Substitutions in an antibody against a Fictibacillus sporulation protein

The target was a sporulation protein from Fictibacillus, or possibly one domain of it: MLKKCMSLFKLGQATIDLKLDSYELKPGENVNGFFLLKGRWMKQIIKRLECDLIVQNQEDKTERMIESVTTIYMSKELTPDGSIEIPMSYQLPDDLISSSPTVTYRLQTRLICDKSRCVDHDEITICG

The starting antibody Fv, with its heavy (HC) and light (LC) chains each numbered sequentially: VH: EVQLVQSGAEVKKPGSSVKVSCKASGGTFNYYSYSWVRQAPGQGLEWMGVIIPQYGKTNYAQKFQGRVTITADESTSTAYMELSSLRSEDTAVYYCARAFILINHLYFDYWGQGTLVTVSS VL: NFMLTQPHSVSESPGKTVTISCTRSSGSFGKLRLQWYQQRPGSAPTTVIYEGGAWPSGVPDRFSGSIDSSSNSASLTISGLKTEDEADYYCQSGDRNINGVVFGGGTKLTVL

Predicted complex (target, then binder):
């Protein structure tokens, strides 16, 4: 089943990756980095990029979107082997509690294209 | 099971202080913020302030700044609210409420049973 | 600072649908900045709706919430009204520009 859920169409889809300057952060700190959008062998029209700050509470198995980091609307063709870098700067809320085995944080990035959606997850550690 | 159990009702004279406790169980104390919300008879809910025990960080509503002190004791999993210079208009039910992690995103998931504080001559 | 304005009361018959509004005076609600609480007479409030979060156990599916960004207004909708839904309902929001939360004035729901 898994081997054929990856059609040639999926292999040709764009990818999204968030690169941060640091993955160990403090409450209220300004987080810097960039989104890297890479084309594959199929053309796609990028419609929207969404990035959200998510917390997961392992005690009750719940997940909450704390807030939107950024939402970028566009109508942009991503050609094969092309890439786009989009700078990102975001100030963390100052009331976050420290990361632990039961409280984890991540940045969830969704790239919405005309016929597909890509998701990237980047765990961050809140210290202090 | 998560519980917030508050101390019993109190009757106070004007000018005195009251300290209400809120003992939390069923969760890890330091993973949550604890707010105090009061409700005067026949009135709505009024947020007073919050503590994040992990940092000892507090924020108070402007109306109560200078009169309210919110503290926490991690070893007993207990939050406290002390209100000083009591007046008759401070007569209210005082609730503690728990939220996962954020001052500006206080999603209260559990509430204490309430503590009636009556201020009378 | 902002205010949350709710109607003082609403009423509707059992089995019907009611909507309770909550209008923010300035700034936008944002995607995840609103919650609803129910308070039955003589009881502590309970959480009914998390916008964008986990729902508390035991909240019936007939309760739903929405935000209309164009009117800067949120709504709590209760379908299939039951007499047990008679209570006070409060909306709550926060803002990065204030330290804390704001409650609406409350709406008394009467089921007749």
């Amino acid at each position: 089943m898994l081997k054929k859920c990856m059609s040639l169409f999926k292999l040709g889809q764009a990818t999204i990756d968030l690169k941060l300057d640091s993955y160990e952060l403090k409450p209220g700190e300004n987080v810097n980095g960039f989104f890297l959008l890479k084309g594959r062998w199929m053309k796609q029209i990028i419609k929207r990029l969404e990035c959200d700050l998510i917390v997961q509470n392992q005690e009750d198995k719940t997940e909450r979107m704390i807030e939107s980091v950024t939402t970028i609307y566009m109508s942009k063709e991503l050609t094969p082997d092309g890439s786009i870098e989009i700078p990102m700067s975001y100030q963390l809320p100052d009331d976050l509690i420290s990361s632990s085995p039961t409280v984890t944080y991540r940045l969830q990035t969704r790239l919405i294209c005309d016929k597909s959606r890509c998701v990237d997850h980047d765990e961050i550690t809140i210290c202090g | 099971e998560v519980q917030l159990v508050q101390s019993g009702a109190e009757v106070k004279k004007p000018g005195s202080s009251v300290k209400v406790s809120c003992k939390a169980s069923g969760g890890t104390f330091n993973y949550y913020s604890y707010s105090w919300v009061r409700q005067a008879p026949g009135q709505g809910l009024e947020w007073m302030g919050v503590i994040i025990p992990q940092y000892g960080k507090t924020n108070y509503a402007q109306k109560f700044q200078g009169r309210v002190t919110i503290t926490a004791d991690e070893s007993t999993s207990t939050a406290y609210m002390e209100l000083s210079s009591l007046r008759s208009e401070d007569t209210a039910v005082y609730y503690c409420a728990r939220a996962f992690i954020l001052i500006n995103h206080l999603y209260f998931d559990y509430w204490g049973q309430g503590t009636l504080v009556t201020v009378s001559s | 600072n902002f205010m949350l304005t709710q109607p003082h009361s609403v009423s509707e018959s059992p089995g019907k649908t009611v909507t309770i509004s909550c209008t923010r005076s300035s700034g936008s609600f944002g995607k995840l900045r609103l919650q609803w609480y129910q308070q039955r007479p003589g009881s502590a409030p309970t959480t009914v709706i998390y916008e964008g979060g986990a729902w508390p156990s035991g909240v019936p599916d007939r309760f739903s919430g929405s935000i209309d960004s164009s009117s800067n207004s949120a709504s709590l909708t209760i379908s299939g009204l039951k007499t047990e839904d008679e209570a006070d309902y409060y909306c709550q929001s926060g803002d990065r520009n204030i330290n804390g939360v704001v409650f609406g004035g409350g709406t008394k729901l009467t089921v007749l």

All structures and changes in binding were computational predictions, not measurements.

1. HC p.Thr28Lys, in CDR-H1, underperformed in silico against the starting design, the first reference. Thr28 had hydrogen-bonded to target Glu59 through both backbone and side chain, whereas the mutant could not be placed reliably. Lysine beside glutamate looks attractive, but a short hydroxyl-bearing side chain probably suited the geometry better.

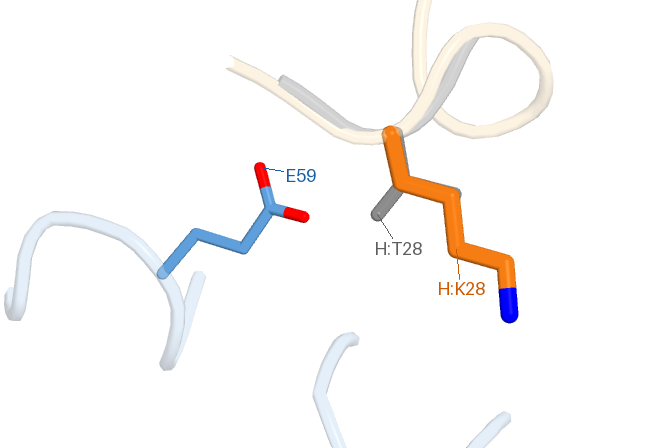
HC p.Thr28Lys overlaid on the reference pose near target Glu59, with the old side chain gray, the new one orange and the target blue. Dashes in these pictures mark polar contacts in a single prediction; the text goes by what most predictions agree on, which may be fewer bonds.

2. HC p.Gln54Ile + HC p.Ile101Leu was expected to reduce affinity. The original residues, in CDR-H2 and CDR-H3 respectively, both rested against target Ile97. No dependable complex emerged, and this mutant alone could not separate the two effects.

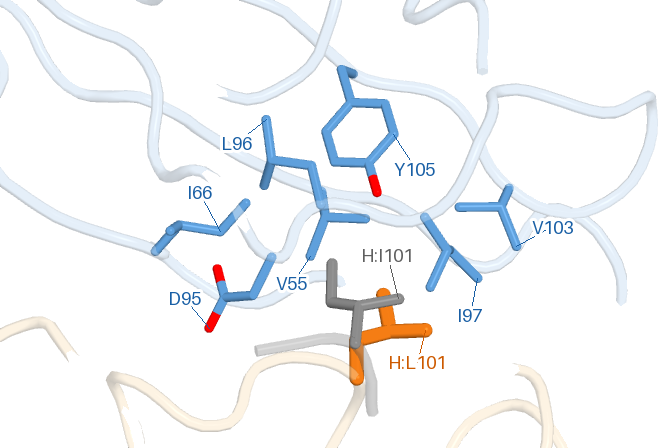
HC p.Ile101Leu among target residues including Leu96, Ile97 and Val103.

3. HC p.Phe100Ile, in CDR-H3, was predicted to be deleterious. Phe100 had lain against target Val55, Asn57, Arg64 and Val103. The mutant's placement was uncertain, but a smaller, branched side chain presumably could not cover the same surface as a flat ring.

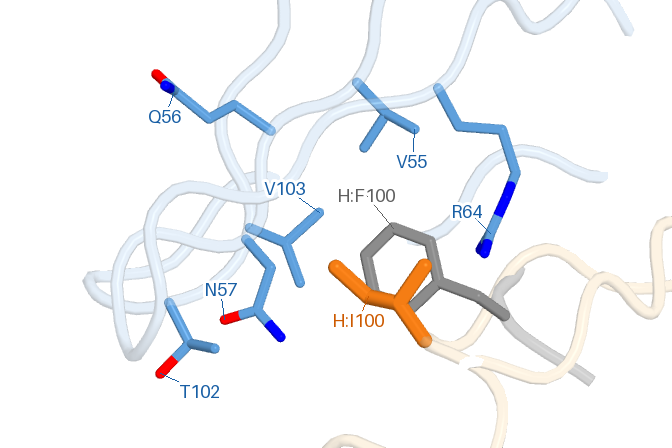
HC p.Phe100Ile with target Val55, Asn57, Arg64 and Val103.

4. LC p.Leu32Lys, in CDR-L1, was predicted to be neutral and was not kept. Leucine had only grazed target Met65, Ile66 and Glu67. Lysine settled against Met65, while HC Ile103 stopped packing against target Asp95, so gain and loss may have cancelled.

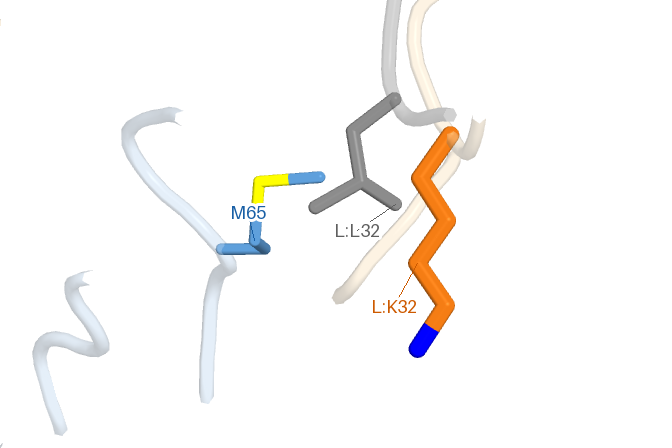
LC p.Leu32Lys near target Met65, with the reference overlaid on the mutant's pose.

5. HC p.Leu102Lys, in CDR-H3, underperformed in silico. Leucine had made a hydrophobic contact with target Ile66, and the mutant lacked a trustworthy pose. Burying a charge against a nonpolar surface strips away its water without compensation, a plausible penalty here.

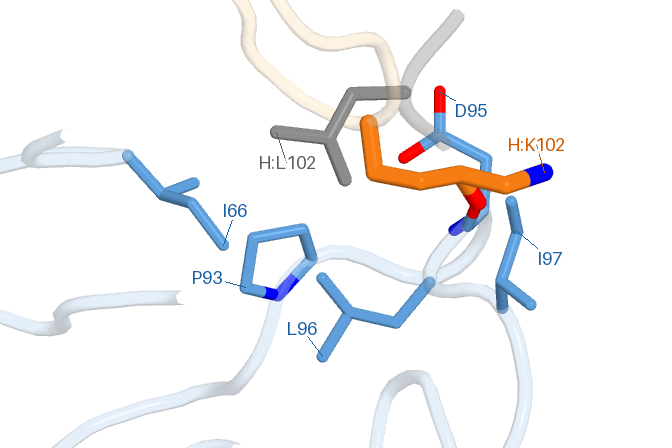
HC p.Leu102Lys with target Ile66, Pro93 and Asp95.

6. Reduced affinity was expected for HC p.Gly27Ala + HC p.Tyr55Val. Gly27, in CDR-H1, had merely brushed target Glu59, while Tyr55, in CDR-H2, had hydrogen-bonded to the backbone of target Leu96 and leaned on Ile97. Valine lacks both the reach and the hydroxyl, but with two substitutions and an unresolved pose, the cause stayed open.

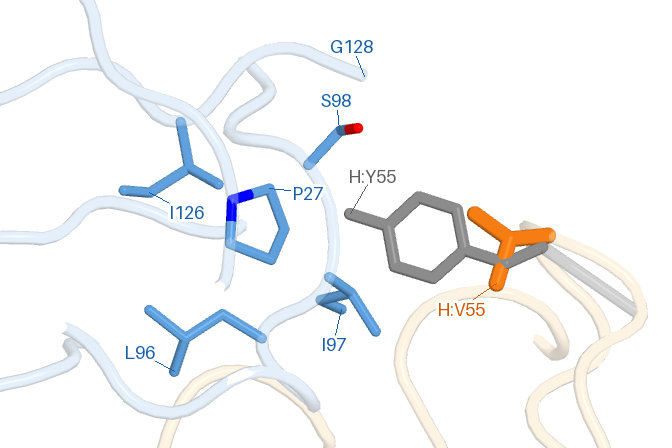
HC p.Tyr55Val on the reference pose, near target Leu96 and Ile97.

7. HC p.Leu102Pro was predicted to be beneficial and became the reference. Leucine's contact with target Ile66 gave way to proline packing against target Asp95, and HC Ile103 lost its own packing there. Unlike lysine, proline kept this position uncharged, and its ring may have held CDR-H3 in a favorable shape.

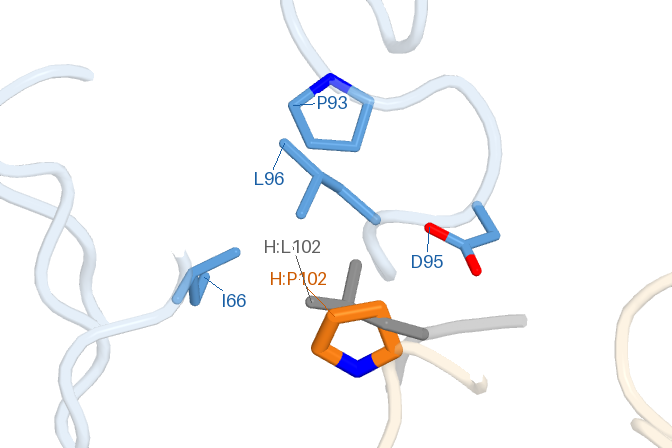
HC p.Leu102Pro with target Ile66, Pro93, Asp95 and Leu96.

8. HC p.Gln54Ile, now tried alone, was expected to reduce affinity sharply. Glutamine had packed against target Ile97, and the mutant found no convincing orientation. That contact did not explain the loss, although the polar amide or unbranched shape may have mattered.

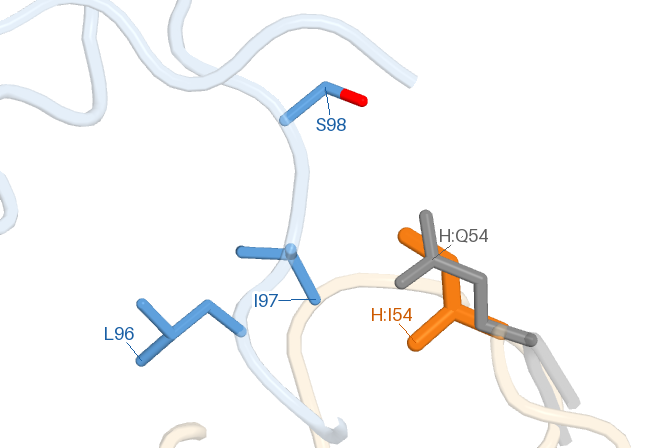
HC p.Gln54Ile on the reference pose, near target Leu96, Ile97 and Ser98.

9. HC p.Tyr32Arg, in CDR-H1, was predicted to be strongly deleterious. Tyrosine had hydrogen-bonded to target Asn57 and Glu59; arginine's contacts could not be established. As at HC position 28, a positive charge apparently could not replace well-placed hydrogen bonds.

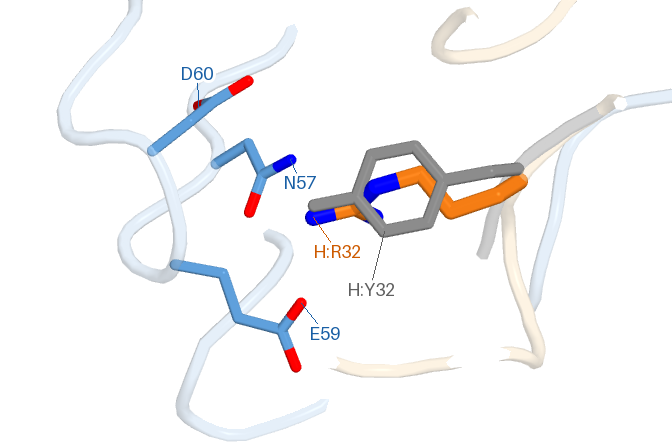
HC p.Tyr32Arg on the reference pose, near target Asn57, Glu59 and Asp60.

10. HC p.Tyr31Glu + LC p.Gly52His underperformed in silico by a wide margin. Tyr31, in CDR-H1, had covered target Glu59, Ile97 and Val103 and hydrogen-bonded to Thr102, whereas Gly52, in CDR-L2, scarcely reached target Glu63. No reliable pose remained. Replacing the ring with a negative charge near Glu59 seemed the likelier cause, though it was not tested alone.

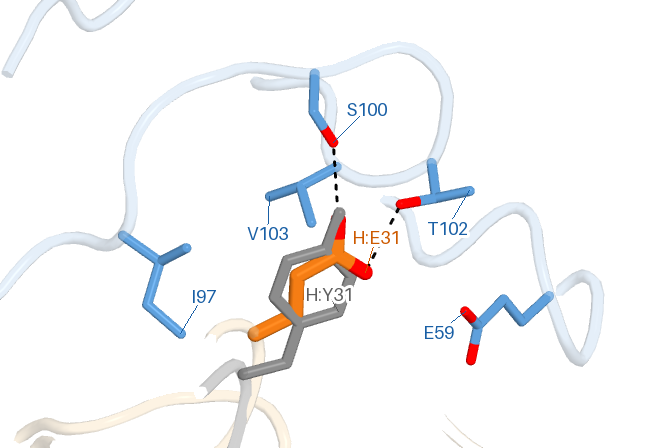
HC p.Tyr31Glu with target Glu59, Ile97, Thr102 and Val103.

11. HC p.His105Tyr + LC p.Arg96Lys outperformed the reference in silico, and both substitutions were carried forward. In CDR-H3, histidine had touched target Ile66 and hydrogen-bonded to its backbone; tyrosine instead lay across Ile66 and Glu67. In CDR-L3, lysine gave up arginine's salt bridge to target Glu67 and made no lasting contact. Broader packing may have helped, but the contacts did not clearly explain the gain, and neither substitution could be credited separately.

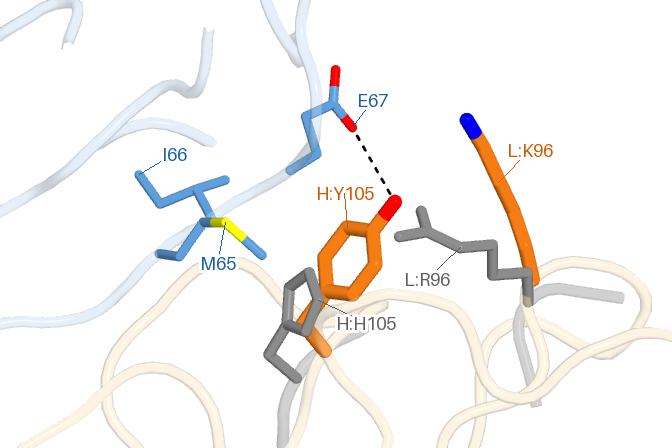
HC p.His105Tyr + LC p.Arg96Lys with target Met65, Ile66 and Glu67.

12. A large drop in affinity was expected for HC p.Ile101Lys + LC p.Tyr50His. Ile101 had sat against target Ile97, while Tyr50, in the framework, had only skimmed target Thr62. The mutant's binding mode was unresolved. A charge on the hydrophobic contact was the more obvious suspect, though the pairing prevented a verdict.

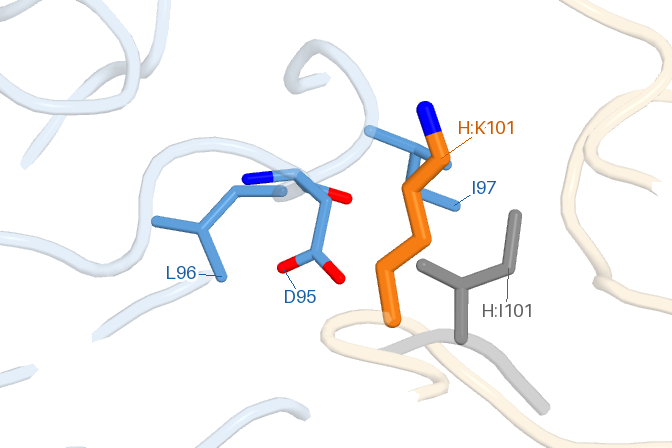
HC p.Ile101Lys with target Asp95, Leu96 and Ile97.

13. HC p.Gln54Leu was predicted to be strongly deleterious. The reference had glutamine against target Ile97, but the mutant gave no credible complex. Leucine branches farther from the backbone than isoleucine, so their shared result suggested that losing the amide mattered more than where the side chain branched.

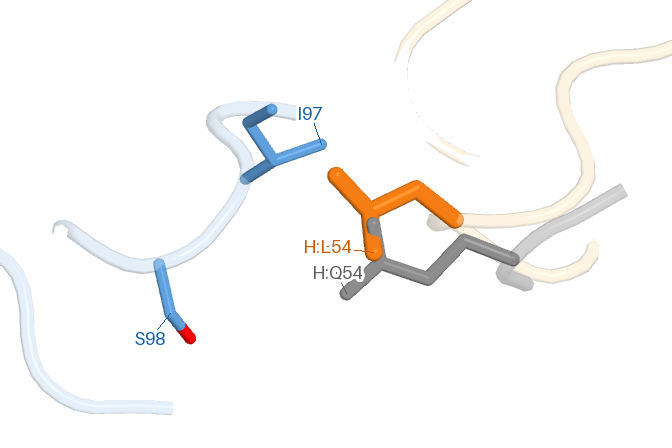
HC p.Gln54Leu on the reference pose, near target Ile97 and Ser98.

14. HC p.Gln54Ile + LC p.Lys31Arg greatly underperformed in silico. Gln54 had contacted target Ile97, and Lys31, in CDR-L1, had formed a salt bridge with target Asp52 and rested on Met65. The new contacts were uncertain. Because the HC substitution had already fared poorly alone, little could be learned about the arginine.

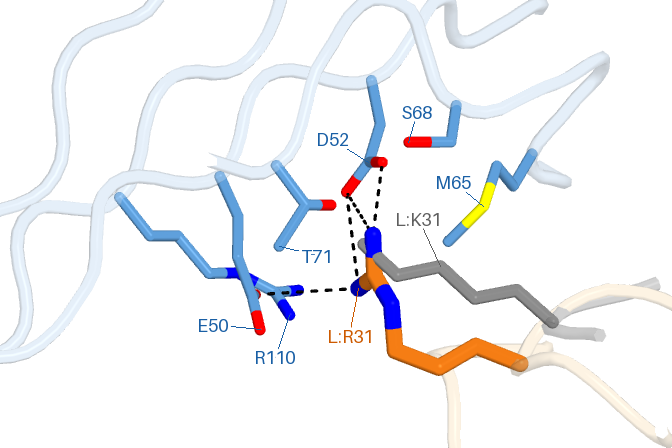
LC p.Lys31Arg with target Glu50, Asp52, Met65 and Arg110.

15. HC p.Tyr55Arg was expected to enhance affinity greatly and became the reference. Tyrosine had packed against target Asp95 and Leu96, hydrogen-bonding to the latter's backbone. Arginine kept that bond, added others to target Ser98 and the Gly128 backbone, and lay against Pro27 and Ile97. Its length and multiple hydrogen-bond donors probably let it span these loops. Elsewhere, HC Tyr32, Lys57 and Ile101 gained packing against target Glu59, Asp95 and Leu96 respectively, while HC Tyr105 lost its packing against target Ile66.

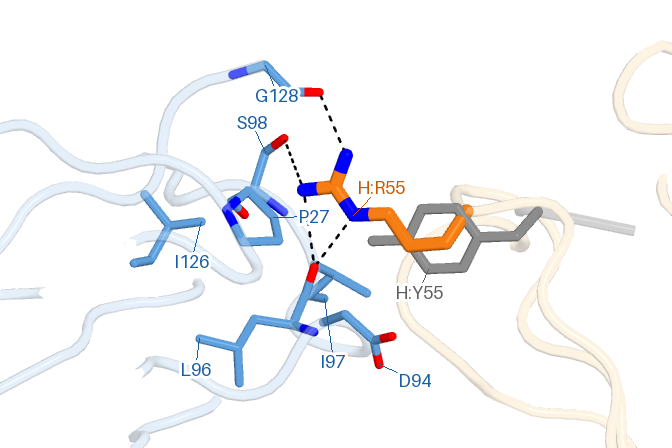
HC p.Tyr55Arg with target Pro27, Leu96, Ile97, Ser98 and Gly128.

16. HC p.Asn30Leu + HC p.Gln54Tyr was predicted to be highly deleterious. In CDR-H1, Asn30 had grazed target Ile97, and leucine found no steady partner. Gln54 by now hydrogen-bonded to the backbone and side chain of target Ser98; tyrosine retained only the packing against Ile97. The binder shifted: HC Arg55 gained contacts with target Asp95, HC Tyr31 and Tyr32 lost packing against target Glu59, and Tyr31 traded its hydrogen bond to target Thr102 for packing. This fitted a need for glutamine's amide, without isolating it.

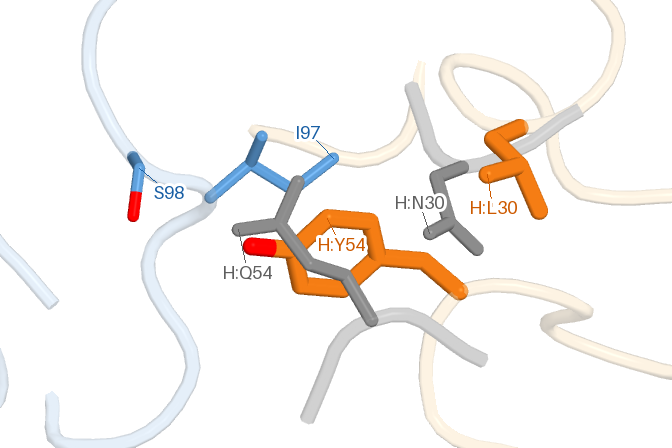
HC p.Asn30Leu + HC p.Gln54Tyr with target Ile97 and Ser98.

17. HC p.Ile103Pro, in CDR-H3, underperformed in silico. A backbone hydrogen bond to target Asp95 was replaced by packing alone, probably because proline has no backbone NH to donate. HC Ile101 moved from target Leu96 to Ile97, HC Arg55 replaced HC Lys57 against Asp95, and HC Tyr32 lost packing against target Glu59.

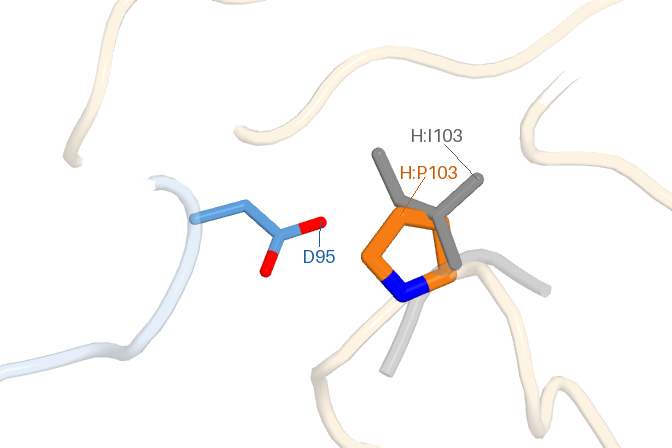
HC p.Ile103Pro beside target Asp95.

The best design was mutant 15, carrying HC p.Tyr55Arg + HC p.Leu102Pro + HC p.His105Tyr + LC p.Arg96Lys. It far outperformed the starting design in silico and had a confidently modelled interface.

Its sequence was: VH: EVQLVQSGAEVKKPGSSVKVSCKASGGTFNYYSYSWVRQAPGQGLEWMGVIIPQRGKTNYAQKFQGRVTITADESTSTAYMELSSLRSEDTAVYYCARAFIPINYLYFDYWGQGTLVTVSS VL: NFMLTQPHSVSESPGKTVTISCTRSSGSFGKLRLQWYQQRPGSAPTTVIYEGGAWPSGVPDRFSGSIDSSSNSASLTISGLKTEDEADYYCQSGDKNINGVVFGGGTKLTVL

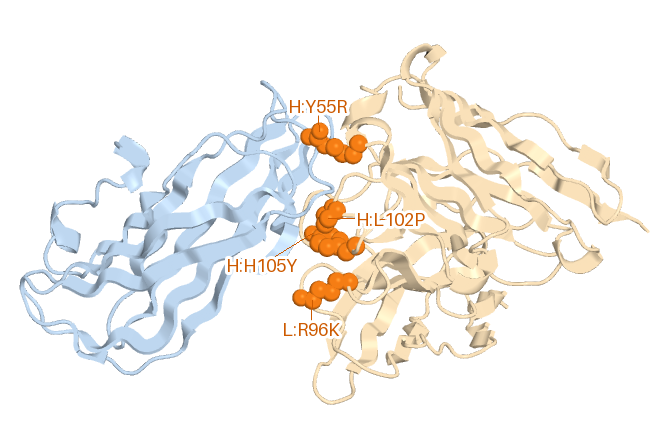
The final complex, with the target pale blue, the binder pale orange and the substituted side chains as orange spheres.

The predictions favored an interface carried mostly by the heavy chain. Along the target loop from Asp94 to Ser98, they favored hydrogen-bonding side chains with reach, HC Gln54 and Arg55, supported by HC Lys57's salt bridge to Asp94, a nonpolar HC Ile101 and an available backbone NH at HC position 103. Around target Asn57, Glu59 and Thr102, they favored the hydroxyls of HC Thr28, Tyr31 and Tyr32. The aromatic HC Phe100 suited the patch around target Val55 and Val103, and proline suited HC position 102, where it ultimately rested against target Ile66.

The predictions argued against swapping HC Thr28 or Tyr32 for a positive charge, putting lysine on the hydrophobic contacts of CDR-H3, shrinking HC Phe100, making HC Gln54 hydrophobic, or placing proline where the backbone donates a hydrogen bond. The preferences at HC positions 31 and 101 were less certain, since they rested on paired substitutions.